User: The target is pyrophosphatase PpaX from Propionicimonas.

Target sequence: MPRWSCVLFDLDGTVVNTIPLIIASYDYAMRQVLGERVGPEEARGWIGQTLYDTFHARYPDDADALISAYIEFNLASMQTMLEQYSGMRELLSDLVSSGVRIGVATSKRRSSAELTLRYSGLEDVIPVTVAMDDTERHKPHPEPLQLALERLGADPAGSVYIGDAVVDVQAAHAAGLPAISVSWGAVDADVLAAAKPEHLVSEMDQLRTLLLG

Starting nanobody binder, numbered sequentially: QVQLVESGGGSVQAGGSLRLSCAASGRTSIIFEMAWFRQAPGKERENVAVIPRSLDRTYYAESVKGRFTISRDNAKNTVYLQMNSLKPEDTAVYYCAAIIDVDGNYNGGGYLVYWGQGTQVTVSS

Computed backbone of the complex, before any changes:
Amino acid sequence: MPRWSCVLFDLDGTVVNTIPLIIASYDYAMRQVLGERVGPEEARGWIGQTLYDTFHARYPDDADALISAYIEFNLASMQTMLEQYSGMRELLSDLVSSGVRIGVATSKRRSSAELTLRYSGLEDVIPVTVAMDDTERHKPHPEPLQLALERLGADPAGSVYIGDAVVDVQAAHAAGLPAISVSWGAVDADVLAAAKPEHLVSEMDQLRTLLLG
Amino acid sequence: QVQLVESGGGSVQAGGSLRLSCAASGRTSIIFEMAWFRQAPGKERENVAVIPRSLDRTYYAESVKGRFTISRDNAKNTVYLQMNSLKPEDTAVYYCAAIIDVDGNYNGGGYLVYWGQGTQVTVSS
Repeated sequence: MPRWSCVLFDLDGTVVNTIPLIIASYDYAMRQVLGERVGPEEARGWIGQTLYDTFHARYPDDADALISAYIEFNLASMQTMLEQYSGMRELLSDLVSSGVRIGVATSKRRSSAELTLRYSGLEDVIPVTVAMDDTERHKPHPEPLQLALERLGADPAGSVYIGDAVVDVQAAHAAGLPAISVSWGAVDADVLAAAKPEHLVSEMDQLRTLLLG
Repeated sequence: QVQLVESGGGSVQAGGSLRLSCAASGRTSIIFEMAWFRQAPGKERENVAVIPRSLDRTYYAESVKGRFTISRDNAKNTVYLQMNSLKPEDTAVYYCAAIIDVDGNYNGGGYLVYWGQGTQVTVSS
């Protein structure tokens, strides 16, 4: 039995596994522009800052070239490197079949979010309900979640927001929603726990049990 | 590293049509979406239409829906704005924009915009 009647999701690191593509894109950029490698552990540690900030802070003289190389590889590789998290498609389908309203509320631009869902094979199971372009204020401000609830015809009292970052917990709480944190994204579980989400899960089966029993 | 050149502006009577073109050159492979904006005298620049790289979906300001159509020719790296049923309030400098996603696909909010120099559209009553 569904615990909530409306379930909102963040996209990157929550619904779609974008991390391998991000890591490969950083490594490609470093190799192409500087002739250097960046290992997966180091590249993963760069997630959490924008591409602009990361390259300008670390390699100011080469940042424009690094950004360009990153973007070219990232866009060319989306179709082959974006992945589903195991069990996510089935969970989303089962939520819909159980009468739960679902949607993505993301800080990505709408076109990026829709392309991400398409190339990961999830376009047919969950819509982009709110993207960056839909609101003037962005997470951790509650406006994106408030608009998503409005568009789905849902009350905060029966709704939950699921994400993999501290900003997701903050946005949920600001919108009057409980937060579920997933630790399979880029942010370590102890950092997520410190943000005090109502629930923190590390595996899809745990999330499924929480949402559907 | 992206250059945009608009063309096709001019003067037209109300009810007429114009087609704007925006040729992109340089490192066009990093462009995430193309857009048209306009700025009328004494007003802020406003988004008119957006065409994403995927071409799955276009977006329009409410004031131009049904009258304006954005399209692209990938072979020429050119984006068009077909403007029909023009009204005096469409008078503005029209700017092409190329939007680059520098967010790194995780946190949102990291975009750069390259602008063209603009082309004047004047609609007389």

Advisor: Every structure and binding outcome discussed here is computed rather than measured.

User: What do the binder replacements G104S and N105K do?

Advisor: In CDR3, the G104 backbone hydrogen-bonds to the target's Y70, and N105 to its N74 and K108. Predicted binding is essentially unchanged, so the starting sequence remains the working design. The binder shifts: S104 meets the target's S107, and K105 forms salt bridges with D10, D164 and D168. Lost contacts at binder V102 and Y106 may offset these gains.

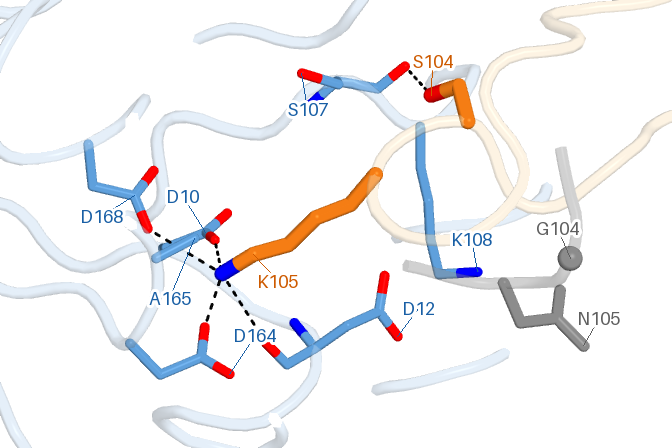
N105K and G104S near target D10, D12 and D164, with the old binder overlaid on the new pose, old side chains gray, new ones orange and target residues blue. Throughout, dashed lines are the polar contacts of just the one model drawn; the text goes by what most predictions agree on, which may be fewer bonds.

User: What about G104S with Y106V and G108N?

Advisor: Besides G104's bond to Y70, Y106 fills a target pocket including D12, I19, I22 and A186 and hydrogen-bonds to D164, while G108 grazes the target's S107. This variant ranks lower and is dropped. All three new residues make only glancing contact, and valine probably leaves the tyrosine's pocket unfilled.

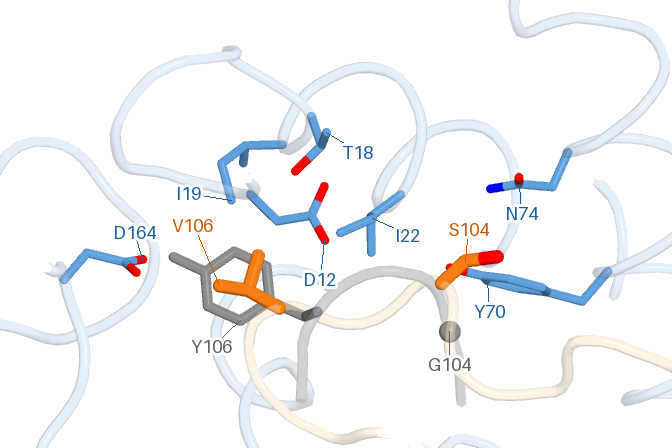
Y106V and G104S near target D12, I22 and D164.

User: And G104S, N105K and Y106V together?

Advisor: These replace the same partners of the target's Y70, K108 and D164 pocket. The combination is predicted to bind better and becomes the working design. In a shifted pose, K105 enters the pocket and pairs with the target's D10 and D164, S104 hydrogen-bonds to D12, and V106 lies against L51 with a backbone hydrogen bond. Only Y106V separates this from the first variant, suggesting that removing tyrosine helps when lysine can take over its acidic pocket.

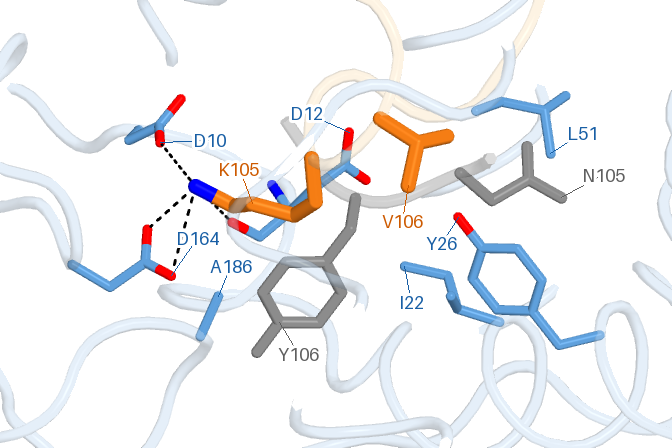
N105K and Y106V near target D10, L51 and D164, with the old binder overlaid on the new pose.

User: How do F32L, L55M and S104A fare?

Advisor: F32 in CDR1 rests against the target's L75, S111, S112 and L115, L55 in CDR2 against S111 and L115, and S104 bonds to D12. The variant comes out behind in the prediction and is set aside. L32 reaches only R109 and S112, M55 has no lasting contact, and A104 loses the D12 bonds. Weaker packing or the missing hydroxyl could be responsible.

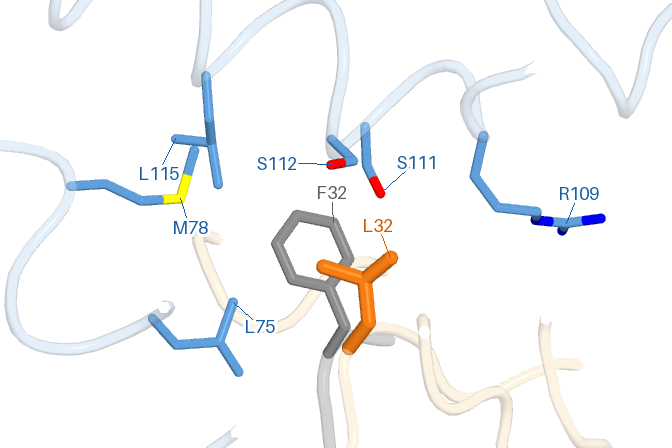
F32L near target L75, S112 and L115.

User: What happens with R27E and S104Y?

Advisor: R27 in CDR1 touches the target's S68 and forms a salt bridge with E72, while S104 holds D12. The pair is predicted to destabilize the complex severely and is discarded. No reliable pose emerges, but glutamate may repel E72, and tyrosine may be too large for serine's place.

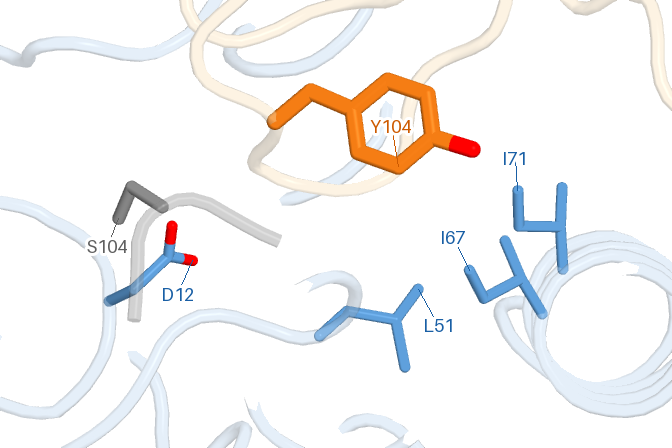
S104Y near target D12, L51 and I71, overlaid on the earlier design's pose.

User: What about I30F and R53T?

Advisor: I30 sits against the target's helical S68, I71 and E72, and R53 just brushes L75. Predicted binding is greatly reduced, so neither is kept. The pose is too uncertain to read, though a rigid ring may fit poorly against that helix.

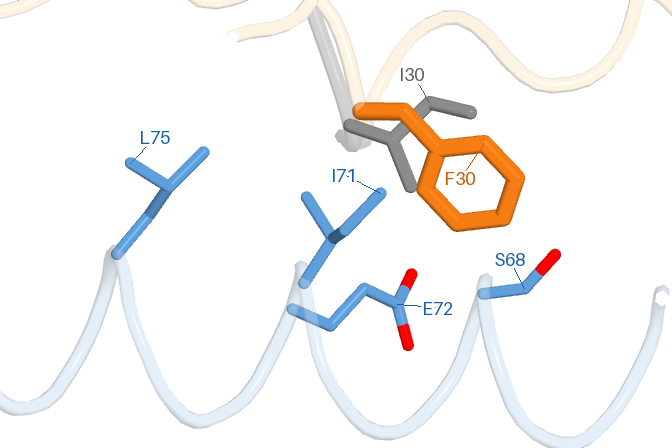
I30F near target S68, I71 and E72.

User: And S54Y with G110E?

Advisor: S54 in CDR2 touches the target's L115, whereas G110 in CDR3 has no regular partner. This variant ranks higher, and both replacements join the working design. Y54 spans L75 and L115, while E110 only skims M132. Covering the leucines with a ring is a plausible benefit, although neither replacement is tested alone.

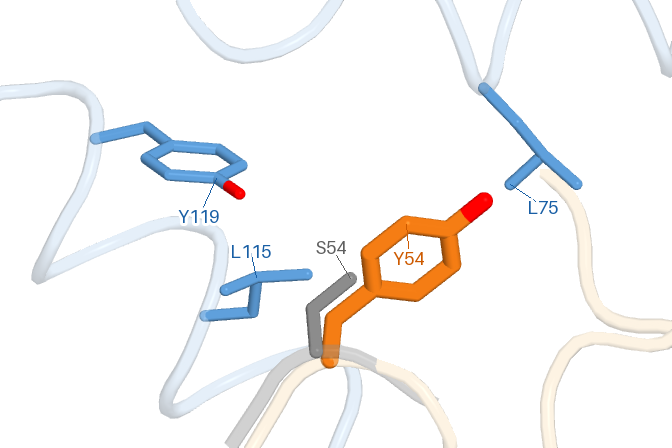
S54Y near target L75 and L115.

User: What do I30L and L112I do?

Advisor: I30 contacts the target's S68, I71 and E72, and L112 its Y52. The ranking is about level, and the working design stays. L30 keeps the same partners, as suits a similar aliphatic side chain. I112 lets go of Y52 without an evident net cost.

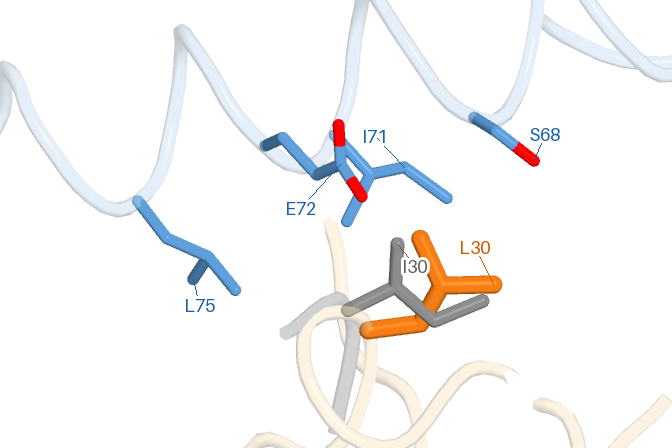
I30L near target S68, I71 and E72.

User: How about Y111I and V113A?

Advisor: Y111 hydrogen-bonds to the target's R109 and leans on R109 and M132, while V113 makes no consistent contact. The pair is predicted to stabilize the complex and is carried forward. I111 retains only M132, A113 stays uninvolved, and binder E33 now lies near the like-charged target D133. These contacts do not explain the gain.

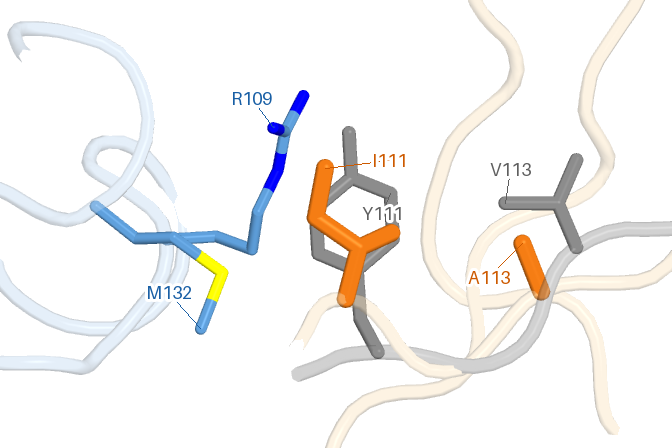
Y111I and V113A with target R109 and M132.

User: What follows from R27N, E33M and L55E?

Advisor: R27 pairs with the target's E72, E33 pairs with R109 and hydrogen-bonds to S111, and L55 touches S111. The variant falls far behind in the prediction and is dropped. There is no dependable pose, but removing the charges behind two salt bridges is a likely cause.

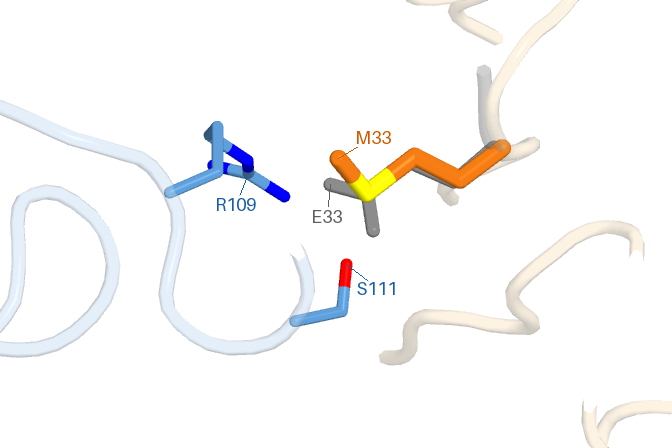
E33M near target R109 and S111, overlaid on the earlier design's pose.

User: And I30L with R53K?

Advisor: I30 lies on the target's S68, I71 and E72, and R53 now has no steady partner. Predicted binding is about the same, so the pair is not adopted. L30 preserves those contacts and K53 adds none, consistent with conservative replacements.

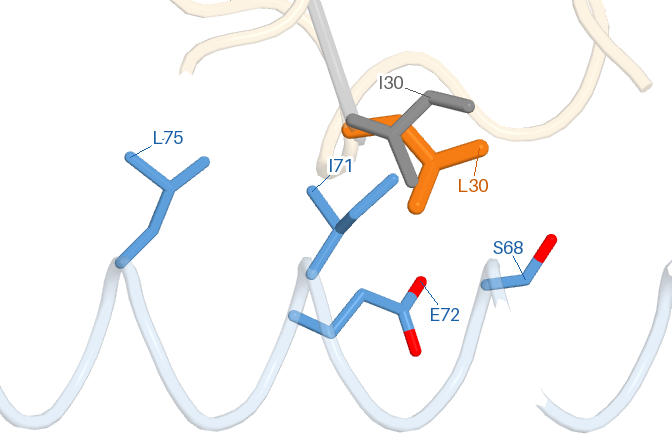
I30L beside target S68, I71 and E72.

User: What about R27S, Y54R and N107Q?

Advisor: R27 bridges to the target's E72, Y54 rests on L115, and binder N107 hydrogen-bonds to the backbone of target S107. The result ranks much lower and is not kept. The binder moves, and S27 and Q107 lose their partners, although R54 reaches L75 and L115. The broken polar links may matter, as may putting a charge against leucines.

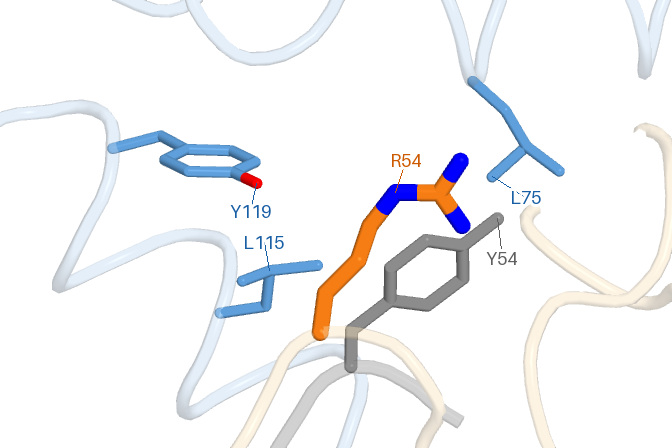
Y54R near target L75 and L115.

User: How do F32I, Y59S and G109A compare?

Advisor: F32 covers the target's L75, S111, S112 and L115. Y59 touches R110 and S111 and hydrogen-bonds to E114, while G109 grazes M132 and H138. This variant is predicted to bind worse, leaving the working design in place. I32 keeps only L75, and S59 and A109 disengage. The smaller residues at 32 and 59 probably cannot cover what the rings did.

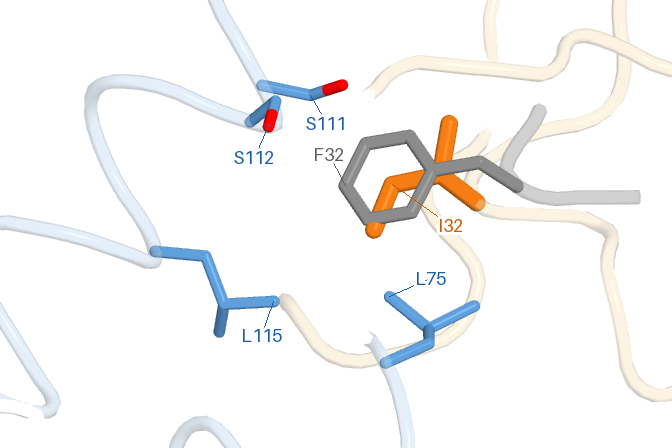
F32I near target L75, S111 and L115.

User: And Y54L, R57N and Y59H?

Advisor: In CDR2, Y54 touches the target's L115, while R57 and Y59 both hold E114. The trio comes out behind in the prediction and is set aside. L54 still meets L115, but N57 hardly reaches E114 and H59 loses contact. Giving up both the salt bridge and the hydrogen bond to E114 seems the likeliest cost.

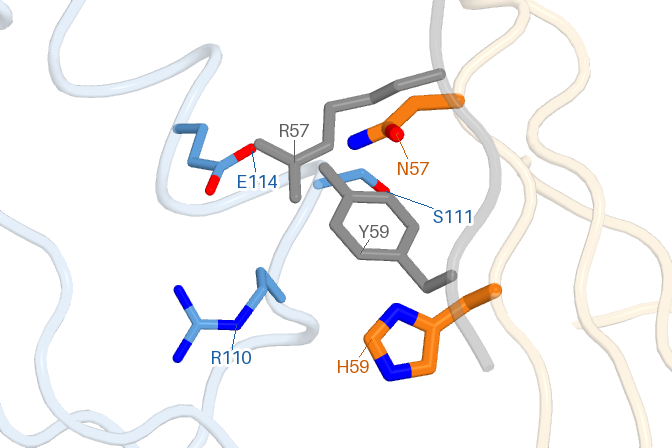
Y59H and R57N near target R110, S111 and E114.

User: What do S29I, S104I and G108R do?

Advisor: S29 hydrogen-bonds to the target's E72, S104 bonds to D12 and touches S107, and G108 brushes T50. Predicted binding drops sharply, and the variant is discarded. Without a trustworthy pose the cause is uncertain, but both isoleucines remove hydroxyls that suit acidic partners.

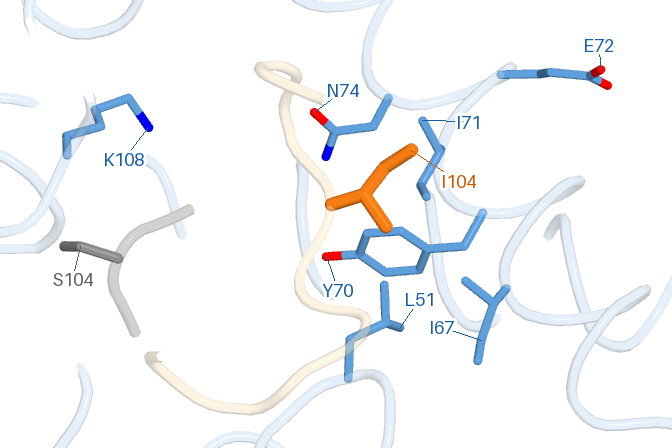
S104I near target L51, Y70 and I71, overlaid on the earlier design's pose.

User: What about R57I, D101P and D103S?

Advisor: R57 pairs with the target's E114, and D101 hydrogen-bonds to S112. D103 bonds to T18 and touches I22 and D12, despite sharing D12's charge. The variant is predicted to bind far worse and is dropped. No pose is reliable; lost polar links or proline's constraint on CDR3 could contribute.

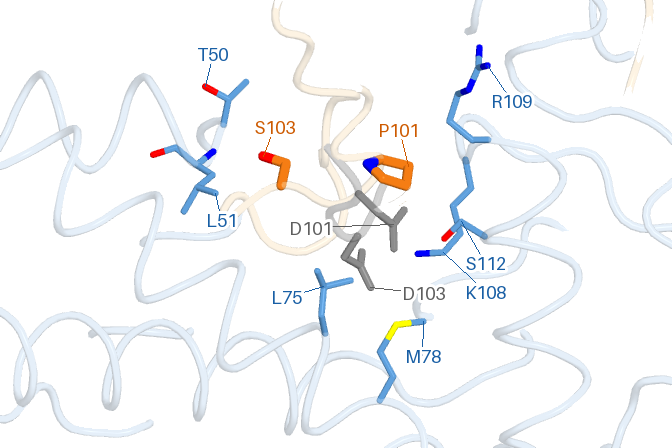
D103S and D101P near target L51, R109 and S112, overlaid on the earlier design's pose.

User: And I30L, R53K and G108N?

Advisor: I30 contacts the target's S68, I71 and E72, R53 has no steady partner, and G108 skims T50. Predicted binding is improved, making this the working design. L30 and K53 behave as before, while N108 settles against T50 and binder V106 gains the target's I22. Since I30L with R53K was neutral, G108N appears to make the difference. It also appeared in the lower-ranking second variant, so its benefit may depend on the repositioned CDR3.

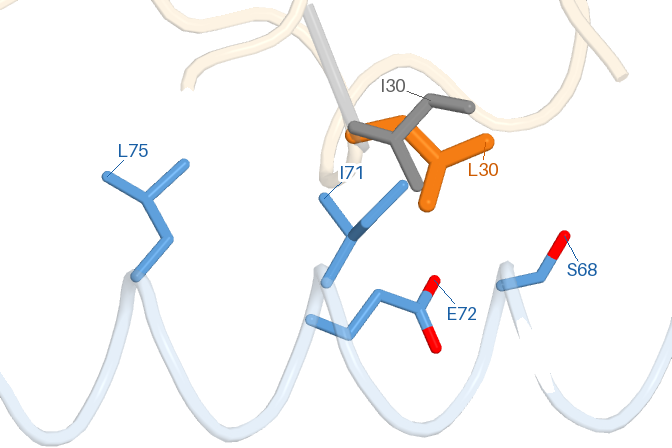
I30L next to target S68, I71 and E72.

User: Which design is best overall, and what does this target want?

Advisor: This latest one ranks far above the start, with a confidently predicted interface. It carries I30L, R53K, S54Y, G104S, N105K, Y106V, G108N, G110E, Y111I and V113A.

Final sequence: QVQLVESGGGSVQAGGSLRLSCAASGRTSLIFEMAWFRQAPGKERENVAVIPKYLDRTYYAESVKGRFTISRDNAKNTVYLQMNSLKPEDTAVYYCAAIIDVDSKVNNGEILAYWGQGTQVTVSS

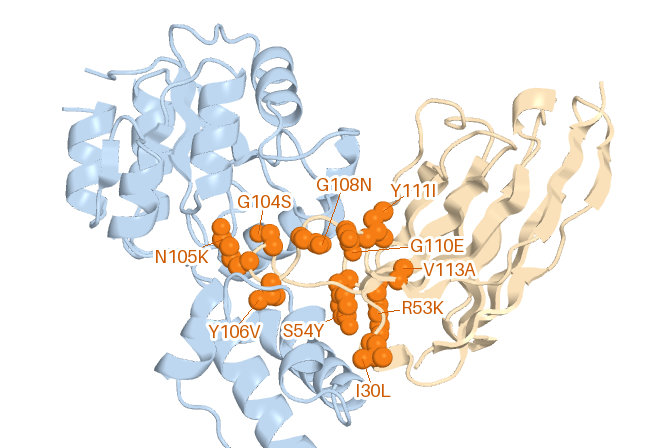
The whole final complex, with the target pale blue, the binder pale orange and side chains that differ from the start as orange spheres.

In CDR3, the predictions favor lysine at 105 for the target's D10 and D164, paired with a compact valine at 106 against L51 and I22. They also favor a small hydroxyl at 104 for D12 and, in this arrangement, asparagine at 108 against T50.

In CDR1 and CDR2, they favor leucine or isoleucine at 30 against the target's I71, and aromatic rings at 32, 54 and 59 along the surface from L75 to L115. Complementary polar partners complete the interface: binder R27 and S29 for target E72, E33 for R109, and R57 and Y59 for E114.

The predictions argue against removing those partners or the binder's D101 and D103, shrinking the rings, adding bulk at 30 or 104, or replacing Y106 with valine without K105. Most of these warnings come from combined replacements, so each position's share remains uncertain.